# Nanobody variants against UPF0358 protein SSP1677

Target, UPF0358 protein SSP1677: MEKNQKINNAAYDQLNKDADRILQLIKVQMDNLTLPQCPLYEEVLDTQMFGLQKEVDFAVQLGLVDREVGKDLMLRLEKELSKLHDAFTNV

Starting nanobody (VHH), numbered sequentially along the chain: QLQLQESGPGLVKPSETLSLTCTVSGGSISLKWYYWGWIRQPPGKGLEWIGHIYVGGDTDYNPSLENRVTISVDTSKNQFSLKLSSVTAADTAVYYCARELIISGGIDHRGQGTLVTVSS

Predicted structure:
Amino acid sequence: MEKNQKINNAAYDQLNKDADRILQLIKVQMDNLTLPQCPLYEEVLDTQMFGLQKEVDFAVQLGLVDREVGKDLMLRLEKELSKLHDAFTNV
Amino acid sequence: QLQLQESGPGLVKPSETLSLTCTVSGGSISLKWYYWGWIRQPPGKGLEWIGHIYVGGDTDYNPSLENRVTISVDTSKNQFSLKLSSVTAADTAVYYCARELIISGGIDHRGQGTLVTVSS
Repeated sequence: MEKNQKINNAAYDQLNKDADRILQLIKVQMDNLTLPQCPLYEEVLDTQMFGLQKEVDFAVQLGLVDREVGKDLMLRLEKELSKLHDAFTNV
Repeated sequence: QLQLQESGPGLVKPSETLSLTCTVSGGSISLKWYYWGWIRQPPGKGLEWIGHIYVGGDTDYNPSLENRVTISVDTSKNQFSLKLSSVTAADTAVYYCARELIISGGIDHRGQGTLVTVSS
């Protein structure tokens, strides 16, 4: 029981750290909307989002993280990503 | 500003195919984290989800309509389309195109809608 709780906590902590890194990438782009946009940056964001989705899927499938917790984490990122995409249409 | 605009004939004869196009402006249809969908509202009724497409071509349709629905995407024109075959008066509705959030399943942008009447 104690060993399983430590593994679950570590999995959740790692997912949050990875999500926060992606949030920082989004925030940097939001703070710099007036600079020339590199097409490669969008590909980097796409790759990071895909990677995190796979990490979450894996953790949920192994029972390390609840499905709703994993979904909520990805929803947070999705909301910020959609804000970024909409901000480009206004610049 | 991201805008979605429906276009197509407003009058379709019974048994024919209803065909609509959604033109996306102020944003890219090729973004990976959205579905592009169609919904409709028959007169005096609630909204009915028709289906959606992912830019890679994968589709998902309302089971009640799936035998008659085709949704397609044209990335070169930044457009996606709806075809609904064998229409009847029951298909009379206001049709909307929409950008859907993949994870939440909600709509964050919708067109103004276009009325399609099925009538002899």

All structures here are computed rather than measured, so every effect on binding is a prediction.

## The CDR loops along the target's helices

The first variant changes the starting nanobody by Asp108Glu in CDR3, and the result is a large predicted loss. Binder Asp108 sits near a like charge, target Asp86, and the model finds no reliable pose once it becomes glutamate. The longer side chain may bring the negative charges closer or disturb the loop. The starting design remains the current lead.

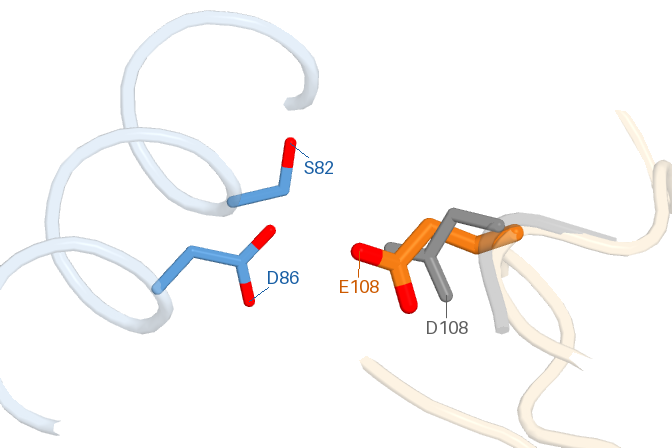
Asp108Glu is overlaid on the earlier design's pose near target Ser82 and Asp86, with the old side chain gray, the new one orange and target residues blue. Dashes in these pictures mark polar contacts in a single prediction; the text follows the consensus of the predictions, so the two can differ.

Trp33Ala in CDR1 with Leu101Thr in CDR3 makes a much poorer predicted binder. In the current lead, Trp33 rests against target Met49 and Leu81, and Leu101 against target Glu78. Both mutations remove nonpolar surface, which could explain why the variant cannot be placed with confidence, but their effects cannot be separated.

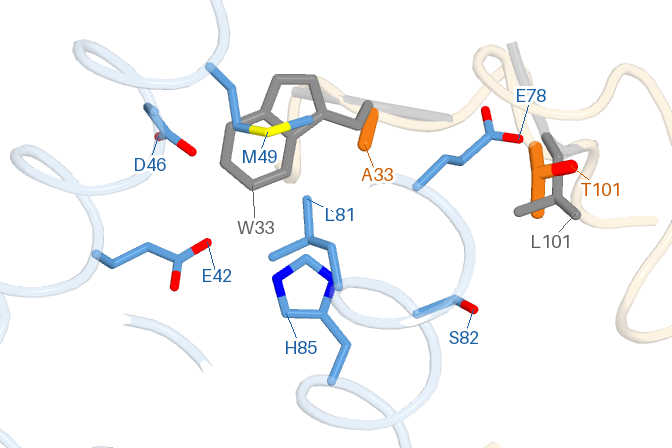
Trp33Ala and Leu101Thr are laid onto the earlier pose, with target residues including Met49, Glu78 and Leu81.

With Asp108Gly, the nanobody is far less likely to bind, by the model. Glycine removes the negative charge near target Asp86, yet no dependable complex emerges. Repulsion alone therefore cannot account for this position. Since both glutamate and glycine fare badly, the aspartate may help hold CDR3 in shape.

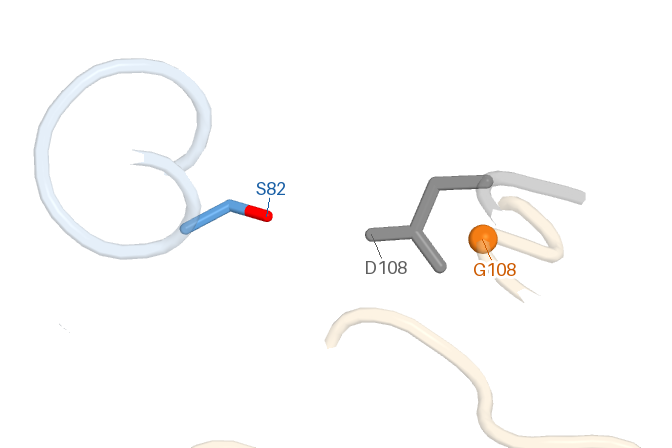
Asp108Gly is shown with target Ser82.

Ser104Arg in CDR3 brings a large predicted loss. Binder Ser104 hydrogen-bonds to target Glu78 through both its backbone and its side chain. Arginine might seem a natural partner for glutamate, but the variant has no convincing pose. The site probably suits a short hydroxyl side chain that can reach the carboxylate alongside the backbone.

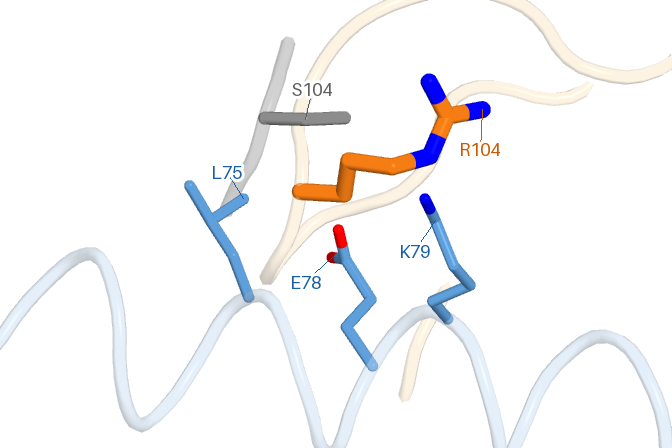
Ser104Arg is superimposed on the earlier pose beside target Leu75, Glu78 and Lys79.

Pairing Leu31Thr with Tyr34Leu, both in CDR1, gives a far poorer predicted binder. Both original residues lie against target His85, and Tyr34 also hydrogen-bonds to it and touches target Ser82. Leucine cannot supply that side-chain bond, and threonine offers less nonpolar surface. Either change could be why the model no longer settles on a complex.

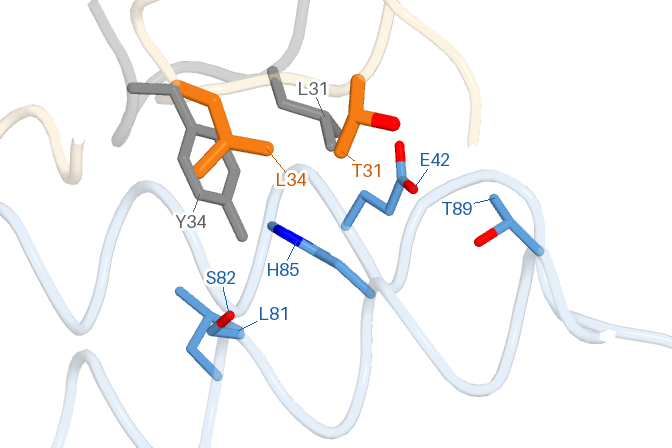
Leu31Thr and Tyr34Leu appear with target residues including Ser82, His85 and Thr89.

Leu31Ile with Trp33Leu is a predicted loss. The current lead uses these CDR1 positions to cover target His85, Met49 and Leu81, whereas the variant's placement is uncertain. Both replacements are hydrophobic, which suggests that shape or aromatic character also matters at one or both sites.

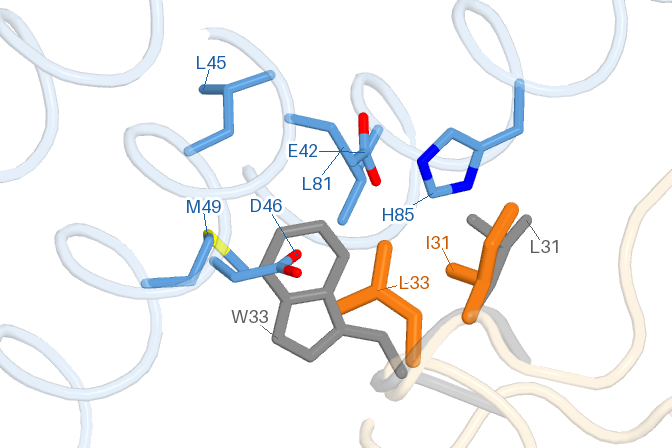
Leu31Ile and Trp33Leu are overlaid on the earlier pose near target Met49, Leu81 and His85.

## CDR3 around target Glu78, and the neighboring CDR1

The model rates Ser104Ile with Asp108Gly as much less likely to bind. Isoleucine lacks the hydroxyl that binder Ser104 offers target Glu78, and no trustworthy pose is found. Asp108Gly is already very damaging alone, so this pair says little about isoleucine itself.

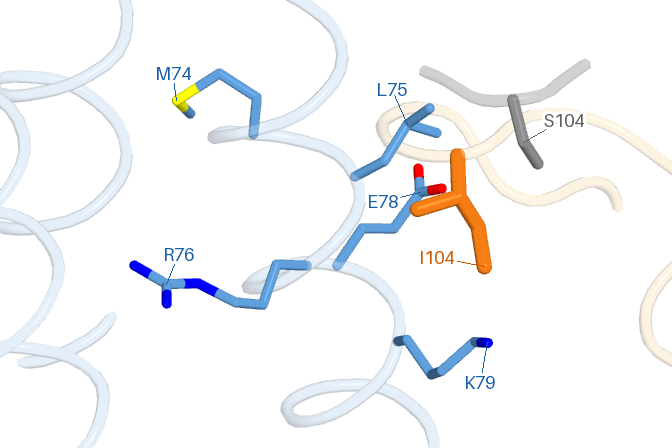
Ser104Ile is laid onto the earlier pose among target Met74, Leu75, Glu78 and Lys79.

Lys32Gly in CDR1 and Ile103Thr in CDR3 together produce a large predicted loss. Binder Lys32 lies against target Asp46, while Ile103 fits among target Lys71, Met74, Leu75 and Glu78, with its backbone bonded to Glu78. The variant's pose is unresolved. Lost hydrophobic packing, lost charge or a looser CDR1 could each contribute, and the starting design is still the current lead.

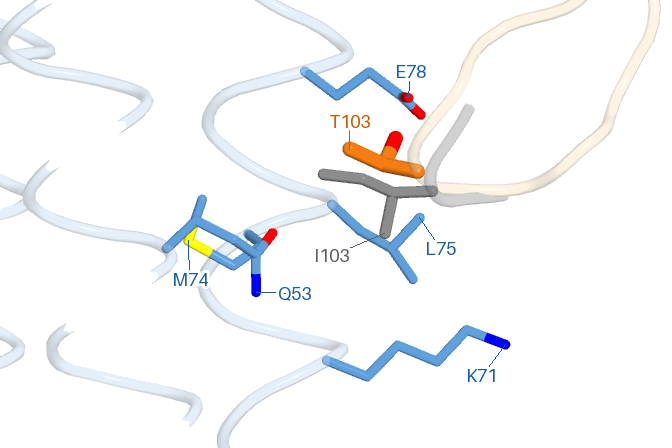
Ile103Thr is set on the earlier pose with target Lys71, Met74, Leu75 and Glu78.

Ile102Pro in CDR3 yields a predicted gain and becomes the current lead. The backbone hydrogen bond from Ile102 to target Glu78 disappears, as expected for proline, which has no amide hydrogen and only grazes that residue. Binder Trp33 now packs against Glu78 and hydrogen-bonds to it, while framework Gln1 and Leu2 lose their backbone bonds to target Thr89. Proline may stiffen CDR3 in a favorable shape, outweighing the lost bonds.

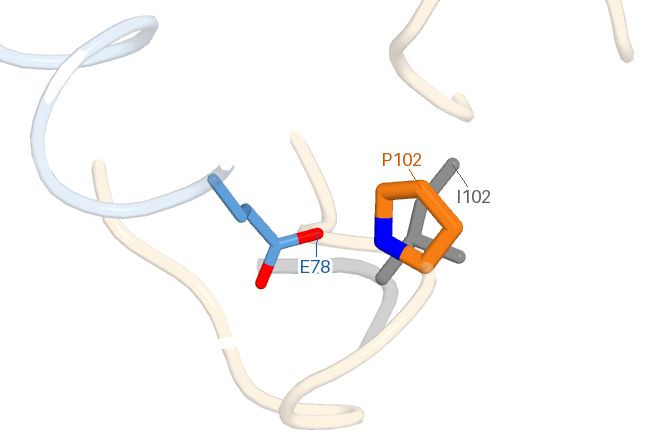
Ile102Pro is shown beside target Glu78.

Adding Tyr34Val and Ser104Tyr to this new lead makes a much poorer predicted binder. Valine cannot reproduce the ring packing and hydrogen bond of Tyr34 at target His85, and tyrosine puts a bulky ring where serine bonds to target Glu78. With no reliable structure for the variant, both explanations remain plausible.

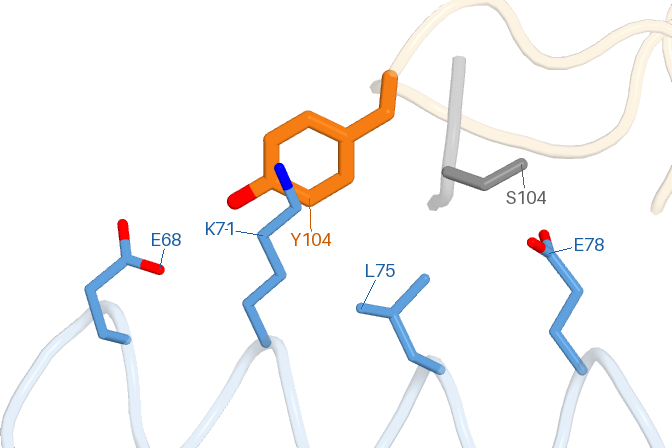
Ser104Tyr is overlaid on the earlier pose near target Glu68, Lys71, Leu75 and Glu78.

Leu31Arg with Ser104Arg is also a large predicted loss. In the current lead, Leu31 touches target Glu42 and His85, and Ser104 bonds to target Glu78. Despite the nearby acidic residues, the model cannot confidently place the arginine variant. Ser104Arg was harmful alone in the starting design and may be sufficient here.

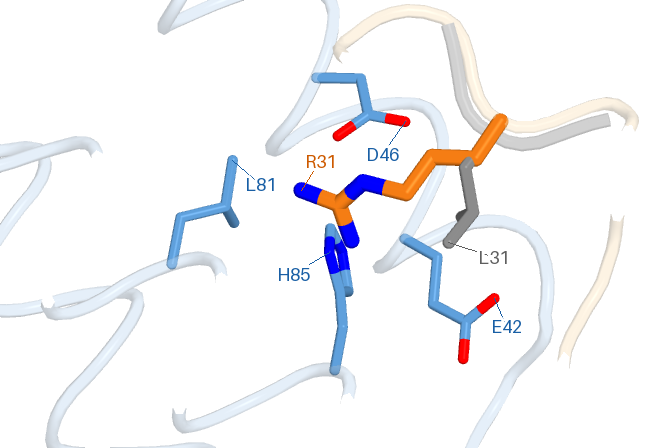
Leu31Arg is superimposed on the earlier pose with target Glu42, Asp46, Leu81 and His85.

## The helical face from target Met74 to His85

Trp33Tyr with Leu101Phe gives a better predicted binder, and both mutations pass into the current lead. Tyr33 keeps tryptophan's hydrogen bond to target Glu78 and its packing against Phe50, Glu78 and Leu81, while trading Met49 for His85. Where Leu101 met only target Glu78, Phe101 also reaches Leu75, Lys79 and Ser82. Binder Ile103 leaves target Leu75 and picks up Met49, Phe50 and Gln53. The phenyl ring's broader coverage is a plausible benefit, although neither mutation is tested alone.

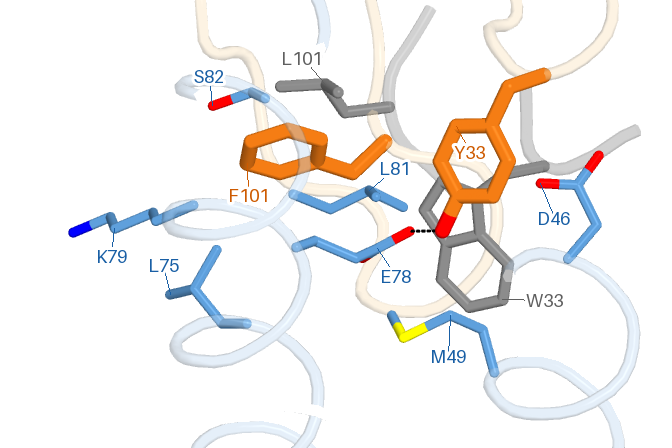
Trp33Tyr and Leu101Phe appear with target residues including Met49, Leu75, Glu78, Lys79, Leu81 and Ser82.

Tyr34His and Phe101Lys leave the nanobody far less likely to bind, by the model. It adopts a different pose, in which His34 hydrogen-bonds to target Asp46 in place of tyrosine's contacts with His85. Lys101 bonds to target Ser82 but lacks the ring's broad packing. These new polar contacts apparently do not make up for the original arrangement.

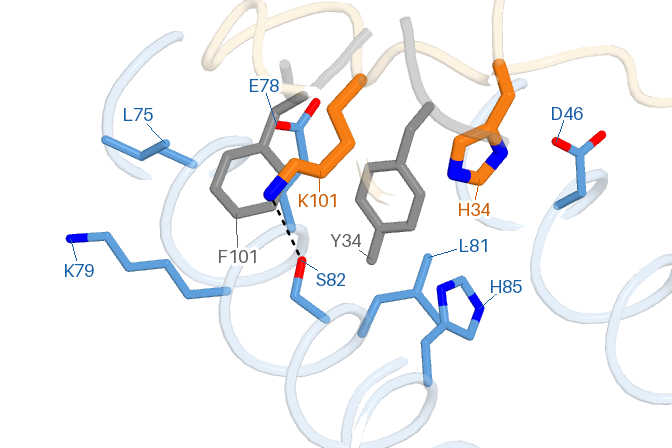
Tyr34His and Phe101Lys are shown with target residues including Asp46, Glu78, Ser82 and His85.

Combining Gly27Thr in CDR1 with Ile103His in CDR3 brings a predicted gain, and this variant takes over as the current lead. Gly27 hardly reaches target Thr89, whereas threonine hydrogen-bonds to both Asp86 and Thr89. His103 retains the backbone bond to target Glu78 and the packing against Met49, Gln53, Met74 and Glu78. Binder positions 103 and 33 both lose contact with target Phe50, and Tyr34 regains contact with target Ser82. Threonine's added bonds could explain the gain, but histidine's share is unknown.

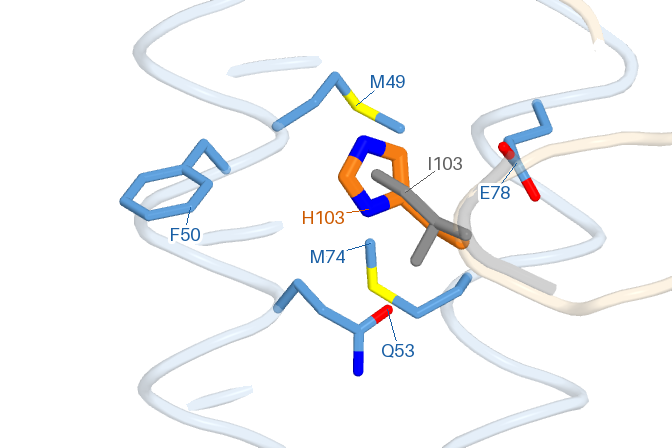
Ile103His is shown among target Met49, Phe50, Gln53, Met74 and Glu78.

## CDR1 near target Asn90 and Asp46

Gly26Ser leaves predicted binding essentially unchanged. Binder Gly26 only brushes target Asp86 and Asn90, and serine keeps just a faint contact with Asn90. Its hydroxyl appears to find no useful partner at this edge of the interface, and the current lead keeps glycine.

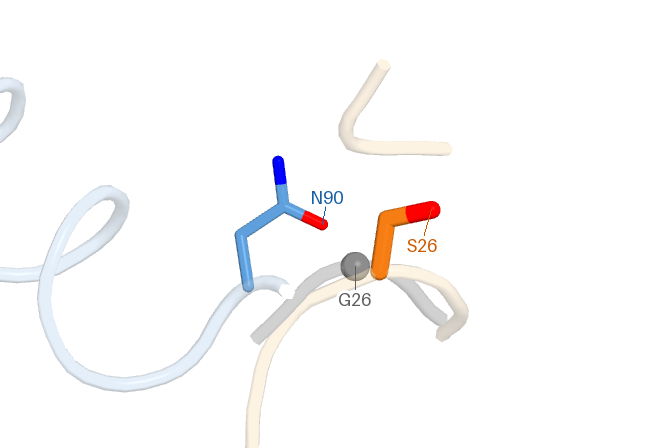
Gly26Ser is shown beside target Asn90.

Lys32Arg is about as likely to bind as the current lead, by the model, and is not carried forward. Binder Lys32 by now makes only marginal contact with target Asp46, and arginine has no consistent partner. Exchanging positive side chains seems to matter little where neither is firmly engaged.

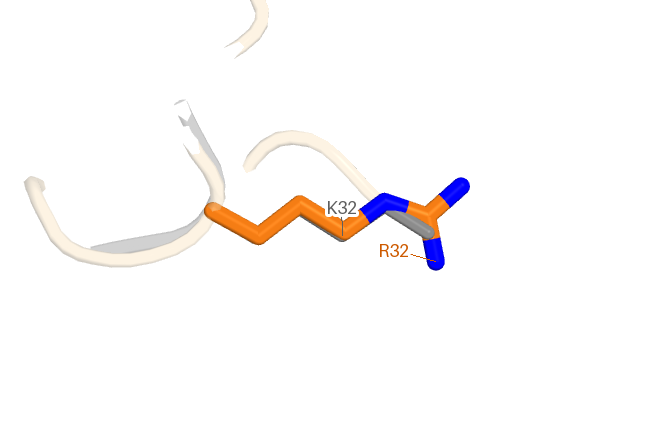
Lys32Arg is shown with no target residue close enough to be drawn.

## Loop contacts across target Met49, Glu78 and Leu81

Tyr33Val with His103Ile causes a large predicted loss. Val33 still touches target His85 but gives up tyrosine's hydrogen bond to Glu78 and its packing against Leu81. Ile103 makes the same contacts as histidine, and binder Thr27 adds packing against target Asp86. Because isoleucine served at 103 in earlier leads, valine is the likelier cause, though this pair does not isolate it.

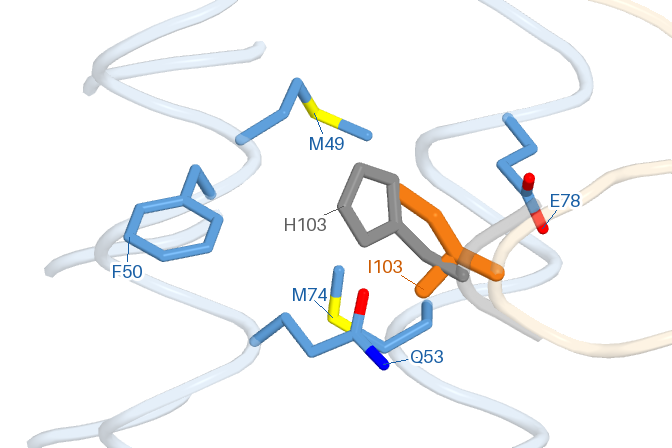
His103Ile appears with target Met49, Phe50, Gln53, Met74 and Glu78.

Pro102Asp and His103Thr make a far poorer predicted binder, with no dependable pose. Aspartate replaces a rigid residue that skims target Glu78, bringing flexibility and a potentially repulsive charge. Threonine may also be too short to span target Met49, Gln53 and Met74 as histidine does. Neither mutation is kept.

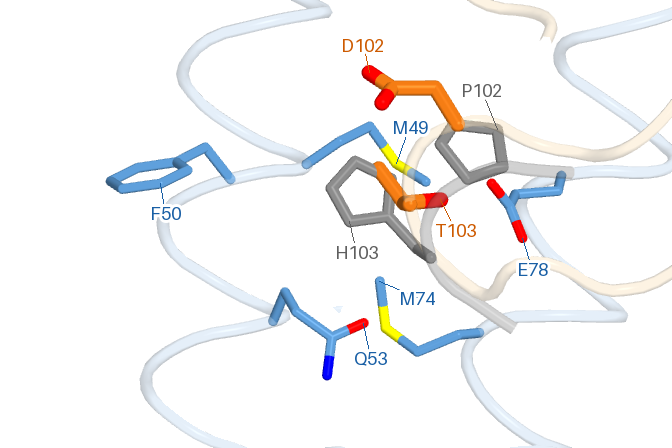
Pro102Asp and His103Thr are laid onto the earlier pose near target Met49, Gln53, Met74 and Glu78.

With Ser28Asn in CDR1 and Phe101Arg in CDR3, the predicted loss is again large. Arg101 retains only target Glu78 from the patch that phenylalanine covers, and position 28 swaps a glancing contact with target Thr89 for one with Glu43. The pose shifts: binder Thr27 bonds to target Glu42 instead of Asp86, Leu31 moves from target His85 to Glu43 and Asp46, and Tyr33 leaves target Leu81. As with lysine, a flexible cation at 101 may position the loop poorly, though both were tested with a second mutation.

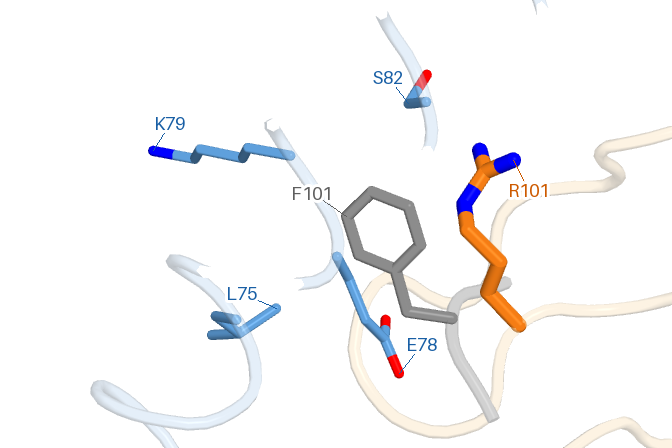
Phe101Arg is shown with target Leu75, Glu78, Lys79 and Ser82.

## The whole interface

The best design overall carries Gly27Thr, Trp33Tyr, Leu101Phe, Ile102Pro and Ile103His. It is a far better predicted binder than the start, and its interface is modeled with confidence.

Final sequence: QLQLQESGPGLVKPSETLSLTCTVSGTSISLKYYYWGWIRQPPGKGLEWIGHIYVGGDTDYNPSLENRVTISVDTSKNQFSLKLSSVTAADTAVYYCAREFPHSGGIDHRGQGTLVTVSS

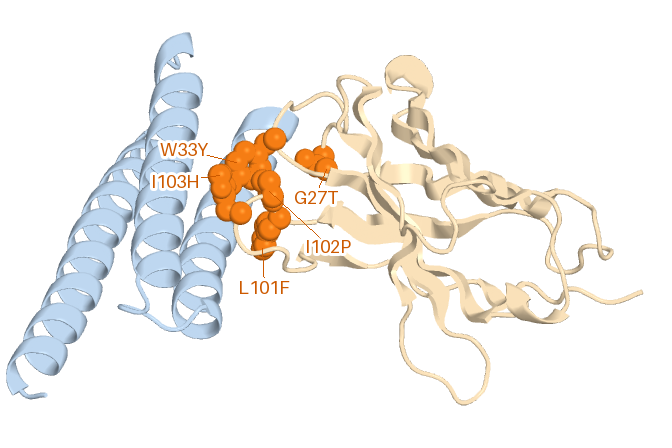
The final complex has the target in pale blue and the binder in pale orange, with side chains that differ from the start as orange spheres.

The predictions favor a binder that surrounds target Glu78 with uncharged hydrogen-bond donors: the hydroxyls of binder Tyr33 and Ser104, and the backbone at positions 103 and 104. Around this center, they favor phenylalanine at 101 lying along the helix, proline at 102, and a side chain at 103 large enough to reach target Met49, Gln53 and Met74, such as histidine or isoleucine.

Farther along the helix, the favored design covers target His85 with binder Leu31, Tyr33 and Tyr34. Binder Thr27 hydrogen-bonds to target Asp86 and Thr89, and Arg99, which is never varied, forms a salt bridge with Asp86. Binder positions 26 and 32 accept conservative changes without predicted benefit.

The clearest changes to avoid are arginine at 104 and glutamate or glycine at 108, each a large predicted loss alone. Paired mutations also argue, less directly, against other bulky residues at 104, aliphatic residues at 33 or 34, positive charge at 101, aspartate at 102 and threonine at 103. Although the site is rich in acidic residues, no variant that adds lysine or arginine improves predicted binding.